# Minibinder variants against a cupin type-2 domain-containing protein

Target, a bacterial cupin type-2 domain-containing protein: MGMAYKTQESAEALWVIRDKVQFMGEVPEMGLSVLEVTVPPGSGTPPHKHQSIEIFRVLSGEITFTLFDSAPPTQIVAHAGDVLTLRSYQPHNYVNTGTLPAQMLSIVENSMSRFFRDLGHTEVPPAGPPSNEEIEAVMAACQRHGIEILNI

Starting binder: MKQTKLTKKEFLELLKKIPEFSKENAKNQFGEEFEDILENTPEKDLEVYLNDEGAVMVYIKDKWPVIFRIKQ

The predicted pose of the binder on its target:
Amino acid sequence: MGMAYKTQESAEALWVIRDKVQFMGEVPEMGLSVLEVTVPPGSGTPPHKHQSIEIFRVLSGEITFTLFDSAPPTQIVAHAGDVLTLRSYQPHNYVNTGTLPAQMLSIVENSMSRFFRDLGHTEVPPAGPPSNEEIEAVMAACQRHGIEILNI
Amino acid sequence: MKQTKLTKKEFLELLKKIPEFSKENAKNQFGEEFEDILENTPEKDLEVYLNDEGAVMVYIKDKWPVIFRIKQ
């Protein structure tokens, strides 16, 4: 909650489908949240867009980002140390295409943090692809929070 | 970064040669039957791109894209 200093071990954690989201801090006067996201191999997001900007820095492993604002889409394989910045409503997804869990620093607007808190669970999820029930929950939460899932 | 569009035939040939970790990645995204589903998807409903970093993106009509690497 609005702390100026936080260790990863002490940070609140929620699981959003298969990804672990840790809440590392906030900058309330800018409306920003600082997160750490842990993405298991093969996990990722559907193509989507939203008002919140996102800044990603890969801390370990790799993440393949796809930008859908061109035809054909641009794919970027980001490794540890790399940074991707996404503008408001820039259409994108990501997938961990590596063999190990990937970790990313993520800076988002607070509207995105509210989405993660609405959808997230405190229990560790099962392995494997999301169930149909889990997908329905994601779609419903996206509607509530103005996150547009794209037909590609 | 350069991308090459693959035909369905080229893609299915590629699938025969991909590393085991990529197959596991695809199963985690798509489910255990991904090869059968892809093989039965008509060309008009399939778009496949390969970039010069070895990332493959597979678009299947009415499904979320499947993304994997052919090398690491």

All structures and effects on binding described here are computed, not measured.

## 1. Position 21

The first mutant swaps F to Y at position 21, in the binder's second helix, where F21 rests against target T99. The swap is predicted to weaken binding. No reliable bound structure emerges, so the role of the added hydroxyl is unclear.

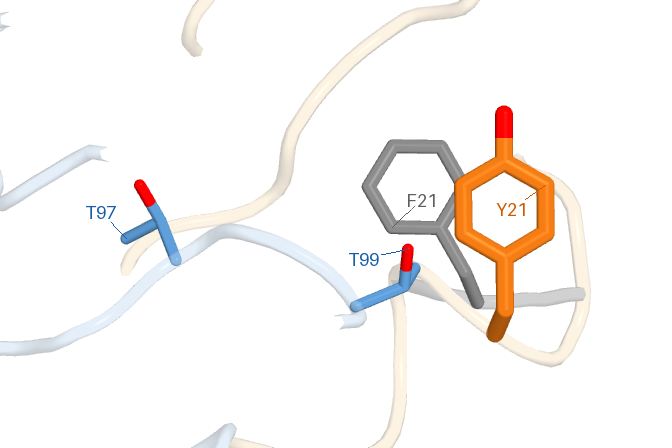
F to Y at position 21, with the old side chain gray, the new one orange, and target T97 and T99 blue. These views use one predicted model apiece and draw its polar contacts as dashes; the text follows the consensus of the predictions, so the two can differ.

## 2. Position 3

Binder Q3, on the first strand, hydrogen-bonds to the backbone of target P73. Swapping Q to E at position 3 underperforms in silico. The mutant's placement is uncertain, but glutamate cannot donate a hydrogen bond to a backbone carbonyl, which may matter here.

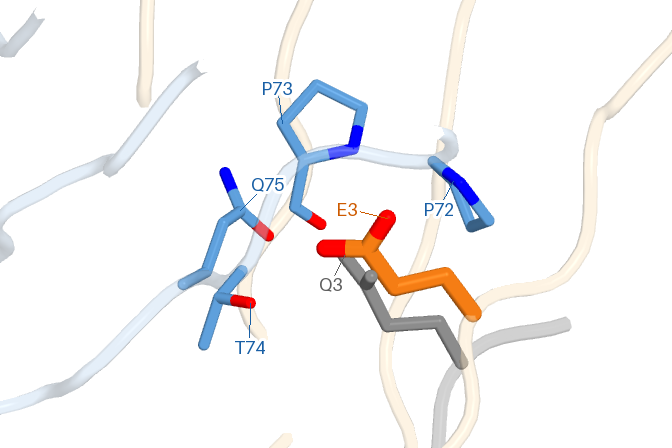
Q to E at position 3, with target P72, P73, T74 and Q75.

## 3. Position 29

Q to R at position 29 replaces a helix residue lying against target G42 and V95. Predicted affinity decreases. The new contacts are unresolved, though a long, charged side chain may suit this uncharged patch poorly.

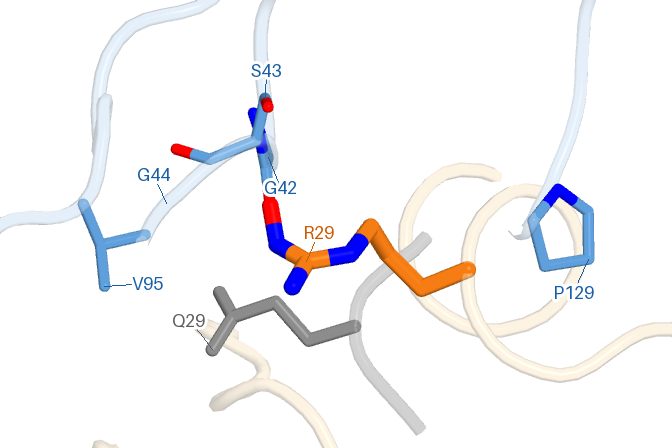
Q to R at position 29, with target G42, V95 and P129.

## 4. Position 21

F to R at position 21 exchanges the ring beside target T99 for a flexible cation. This mutant ranks lower than the start. Lost aromatic packing is a possible cause, with no dependable structure to confirm it.

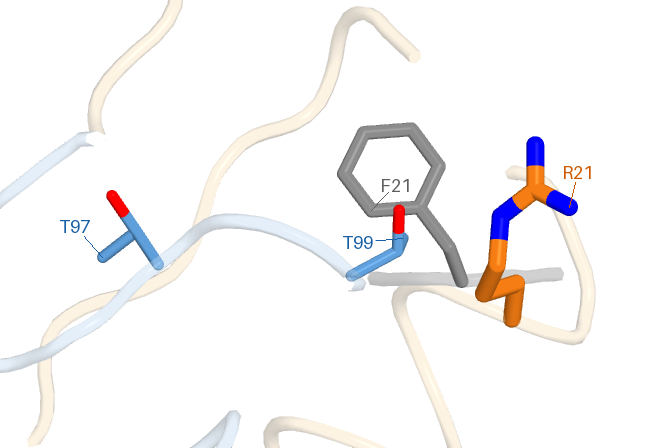
F to R at position 21, with target T97 and T99.

## 5. Position 29

Q to M at position 29 removes the amide from the residue touching target G42 and V95. The swap is expected to hurt. The geometry is uncertain, but since arginine also underperforms, glutamine's neutral, polar tip may be useful.

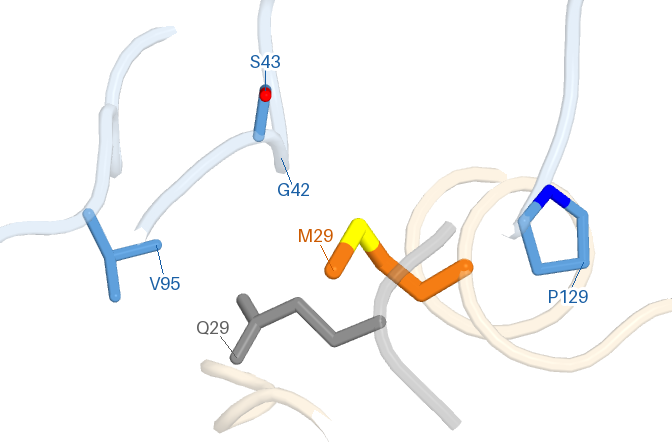
Q to M at position 29, with target G42, S43 and V95.

## 6. Position 57

Binder M57, on the third strand, contacts target T66, P73 and Q75. With M to F at position 57, predicted affinity is about unchanged. The ring cannot be placed reliably, and the starting design remains the current lead.

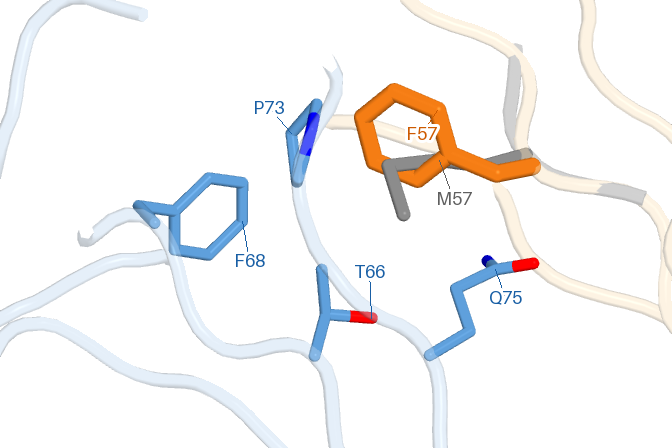
M to F at position 57, with target T66, F68, P73 and Q75.

## 7. Positions 27 and 72

This mutant combines K to V at position 27 with Q to R at position 72. Binder K27 grazes target P129, while binder Q72 brushes target E62, G98 and T99. The pair ranks lower. It yields no trustworthy complex, and either swap could be responsible.

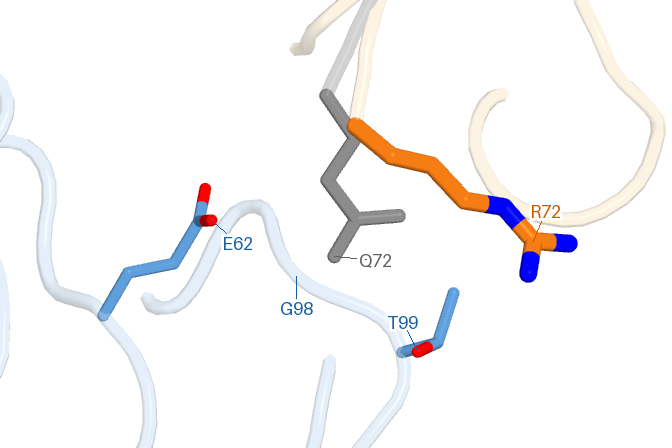
Q to R at position 72, with target E62, G98 and T99.

## 8. Positions 57 and 59

M to L at position 57 comes with Y to L at position 59. Binder M57 meets target T66, P73 and Q75, and its strand neighbour Y59 meets target F68, P73 and I152. The pair is predicted to strengthen binding greatly, making this mutant the current lead.

Binder L57 keeps methionine's partners and adds a backbone hydrogen bond to target Q75. Binder L59 only skims target P73 and I152, while binder P65 now reaches target F68. The compact leucines may let the strand settle closer, though this mutant cannot separate their contributions.

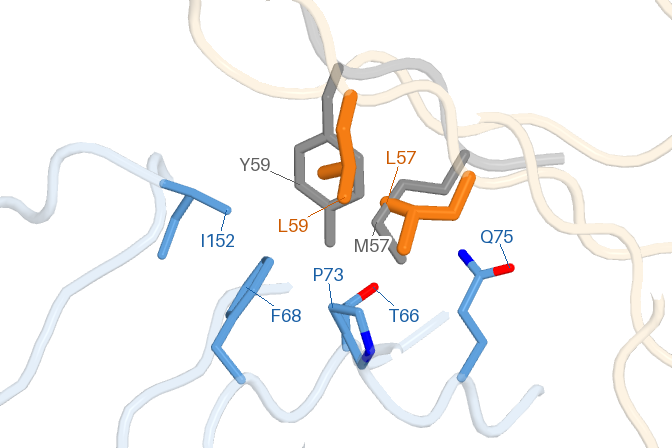
M to L at position 57 and Y to L at position 59, with target T66, F68, P73, Q75 and I152.

## 9. Position 67

I to T at position 67 alters a fourth-strand residue that sits against target T64 and V95. The mutant outperforms the current lead in silico and replaces it. Threonine touches the same residues, so contacts do not explain the gain. It keeps the beta branching that strands favor, and its hydroxyl may suit this partly polar surface.

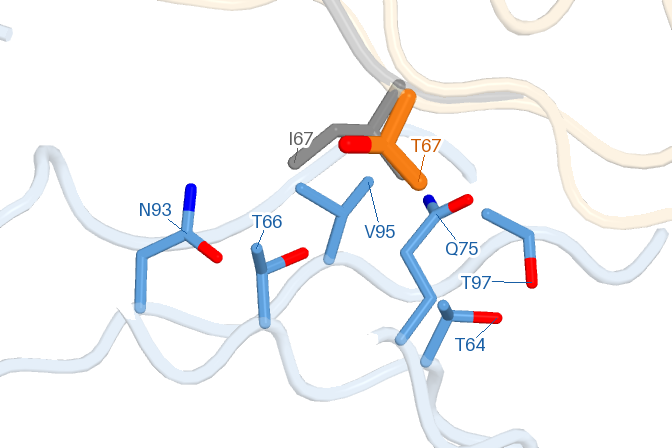
I to T at position 67, with target T64, T66, V95 and T97.

## 10. Position 57

L to A at position 57 trims the side chain nestled among target T66, P73 and Q75. Predicted affinity decreases. Alanine retains only target Q75, including the backbone hydrogen bond, and binder P65 loses target F68. New hydrogen bonds from binder Q3 and Y49 to target Q75 apparently cannot make up for leucine's nonpolar bulk.

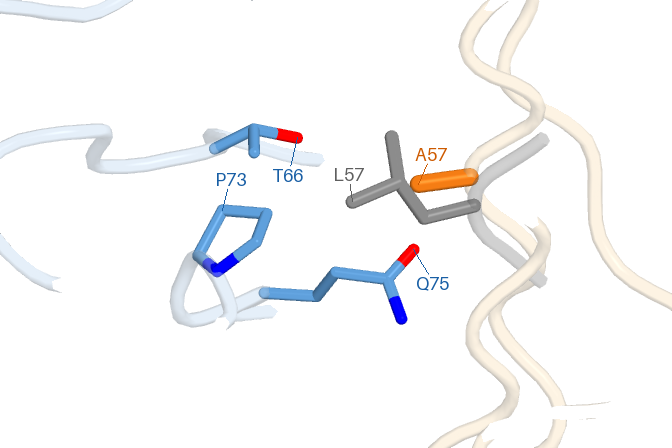
L to A at position 57, with target T66, P73 and Q75.

## 11. Position 26

A to L at position 26 enlarges a second-helix residue with no lasting target contact. The swap is expected to help and joins the current lead. Leucine makes no persistent contact either, so any benefit is probably indirect, perhaps through a steadier helix.

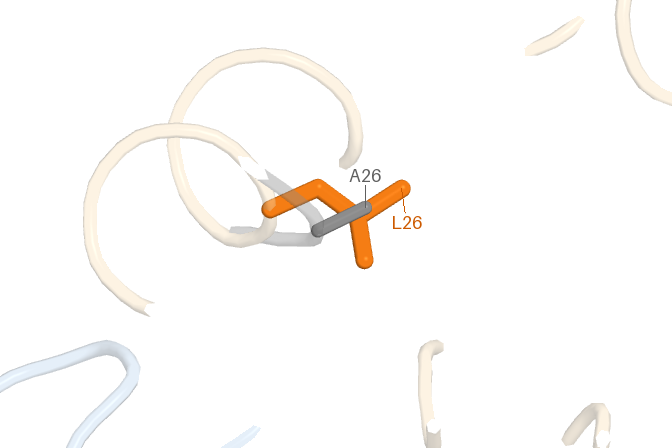
A to L at position 26, with no target residue near enough to draw.

## 12. Positions 21 and 69

F to L at position 21 accompanies R to K at position 69. Binder F21 touches target T99, while binder R69 forms a salt bridge with target E62 and lies along target V77 and T97. The mutant ranks far lower.

Leucine still meets target T99, and lysine keeps the salt bridge but loses target V77. Binder Q72 picks up target T97 and T99. The loss of the aromatic ring, of arginine's broad tip, or of both could explain the drop.

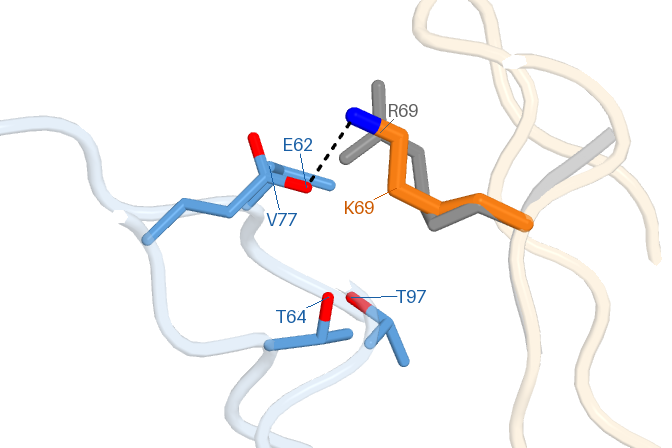
R to K at position 69, with target E62, T64, V77 and T97.

## 13. Positions 21 and 28

Here F to W at position 21 joins N to R at position 28. Binder F21 contacts target T99, and binder N28 is on the fringe of target P41, G42, G128 and P129. The mutant ranks about level with the current lead, which stays. Tryptophan preserves the contact with target T99 and arginine leans on target P41. Both may be tolerated, or their effects may cancel.

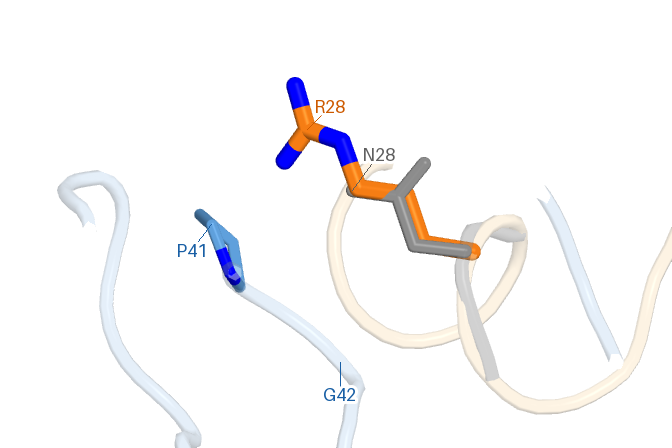
N to R at position 28, with target P41 and G42.

## 14. Positions 25 and 55

The swaps are N to Q at position 25 and A to I at position 55. Binder N25 hydrogen-bonds to the backbone of target N96 and G98 and touches T97 between them, while binder A55 touches target Q75. Together the swaps are predicted to weaken binding.

Glutamine keeps the bond to target G98 and reaches target G42, but loses target N96 and T97. Isoleucine shifts to target V77 and T97, and binder R69 loses its contact with that valine. An overlong amide or crowding by isoleucine could be the cause.

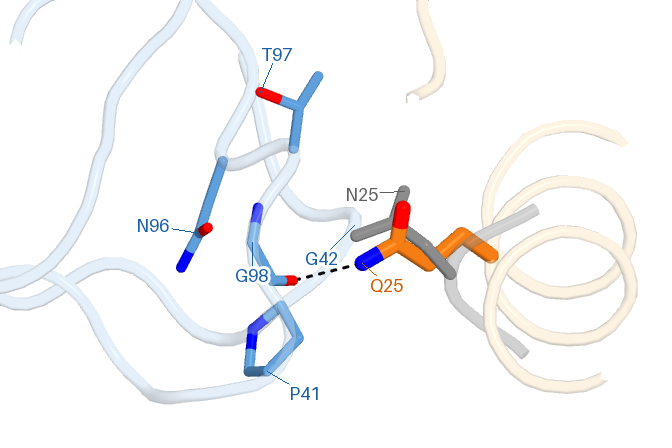
N to Q at position 25, with target G42, N96, T97 and G98.

## 15. Position 59

L to Y at position 59 restores the starting residue where leucine now rests on target P73. This mutant underperforms in silico. Tyrosine reaches target F68, P73 and I152, but binder L57 loses target T66. The larger ring may disturb its neighbour's fit, which suggests that binder L59 contributes to the gain in mutant 8.

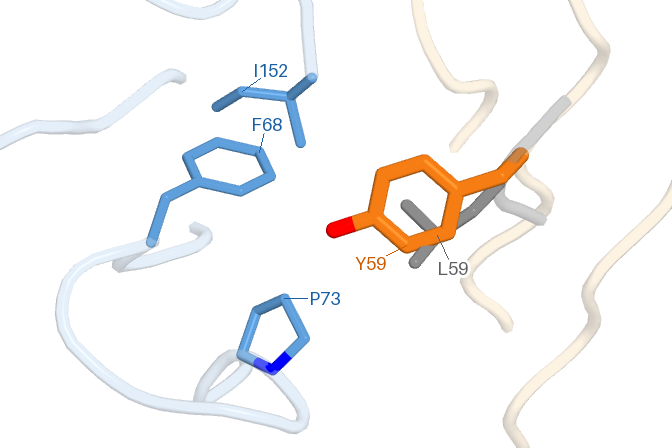
L to Y at position 59, with target F68, P73 and I152.

## 16. Positions 25 and 56

N to Q at position 25 is paired with V to Y at position 56. Binder N25 bonds to the backbone of target N96 and G98, and binder V56 has only glancing contact with target Q75. Predicted affinity decreases sharply.

Glutamine loses the hydrogen bonds, tyrosine still only grazes target Q75, and binder Q29 loses target G42. As in mutant 14, the longer amide may fit this target loop poorly, but neither mutant isolates it.

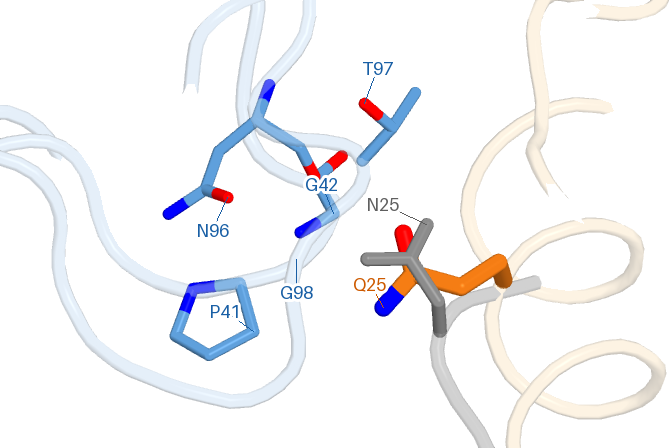
N to Q at position 25, with target P41, G42, N96, T97 and G98.

## 17. Position 64

W to F at position 64 shrinks a loop residue covering target P46, P47, M139 and I149. The swap is expected to make little difference and is not kept. Phenylalanine retains all but target M139, and binder T67 gains a hydrogen bond to target Q75. A smaller ring appears sufficient for this nonpolar patch.

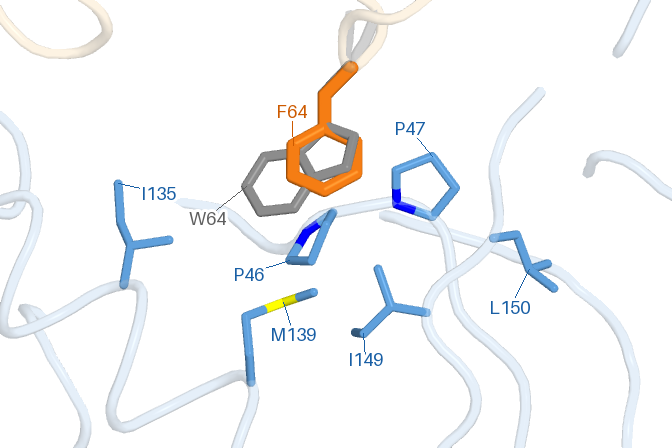
W to F at position 64, with target P46, P47, M139 and I149.

## 18. Position 57

L to Q at position 57 puts an amide where leucine contacts target T66, P73 and Q75. The swap is predicted to weaken binding severely. Glutamine hydrogen-bonds to target T66 and still touches target P73 and Q75, but the backbone bond to the latter disappears. The new bond probably does not repay that loss and the cost of burying a polar group.

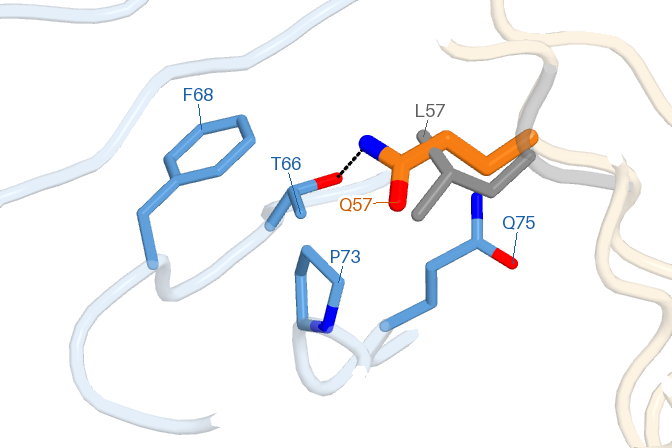
L to Q at position 57, with target T66, F68, P73 and Q75.

## Final design

Mutant 11 is the best overall and ranks far higher than the start. It carries A to L at position 26, M to L at position 57, Y to L at position 59 and I to T at position 67.

Final binder: MKQTKLTKKEFLELLKKIPEFSKENLKNQFGEEFEDILENTPEKDLEVYLNDEGAVLVLIKDKWPVTFRIKQ

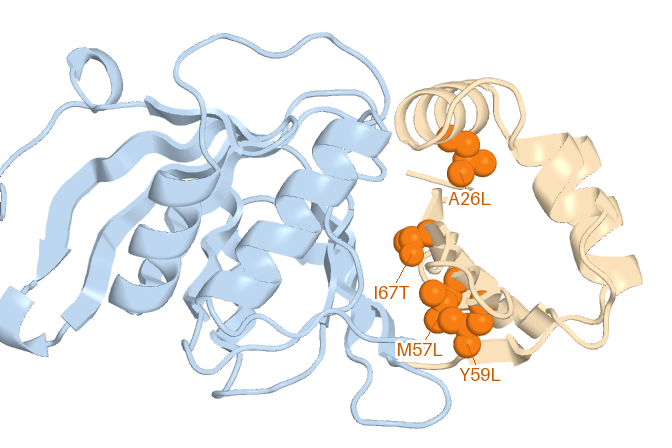
The final complex, with the target pale blue, the binder pale orange and side chains that differ from the start as orange spheres.

## What the target wants from a binder

The predictions favor a binder sheet fitted against target P73 and Q75, with hydrogen bonds from binder Q3, N51 and the backbone of L57. Leucines at binder positions 57 and 59 do best, along with threonine at 67 and, away from the interface, leucine at 26. An aromatic residue at binder position 64 covers the nonpolar patch around target P46.

The best-ranked binder also keeps an aromatic ring at 21 against target T99, glutamine at 29 against target G42 and V95, asparagine at 25 for the backbone of target N96 and G98, and arginine at 69 for target E62. Support for the last two comes only from paired swaps.

On the binder, the predictions argue against alanine or glutamine at 57, tyrosine at 59, glutamate at 3, tyrosine or arginine at 21, and arginine or methionine at 29. Touching more of the target does not by itself raise predicted affinity.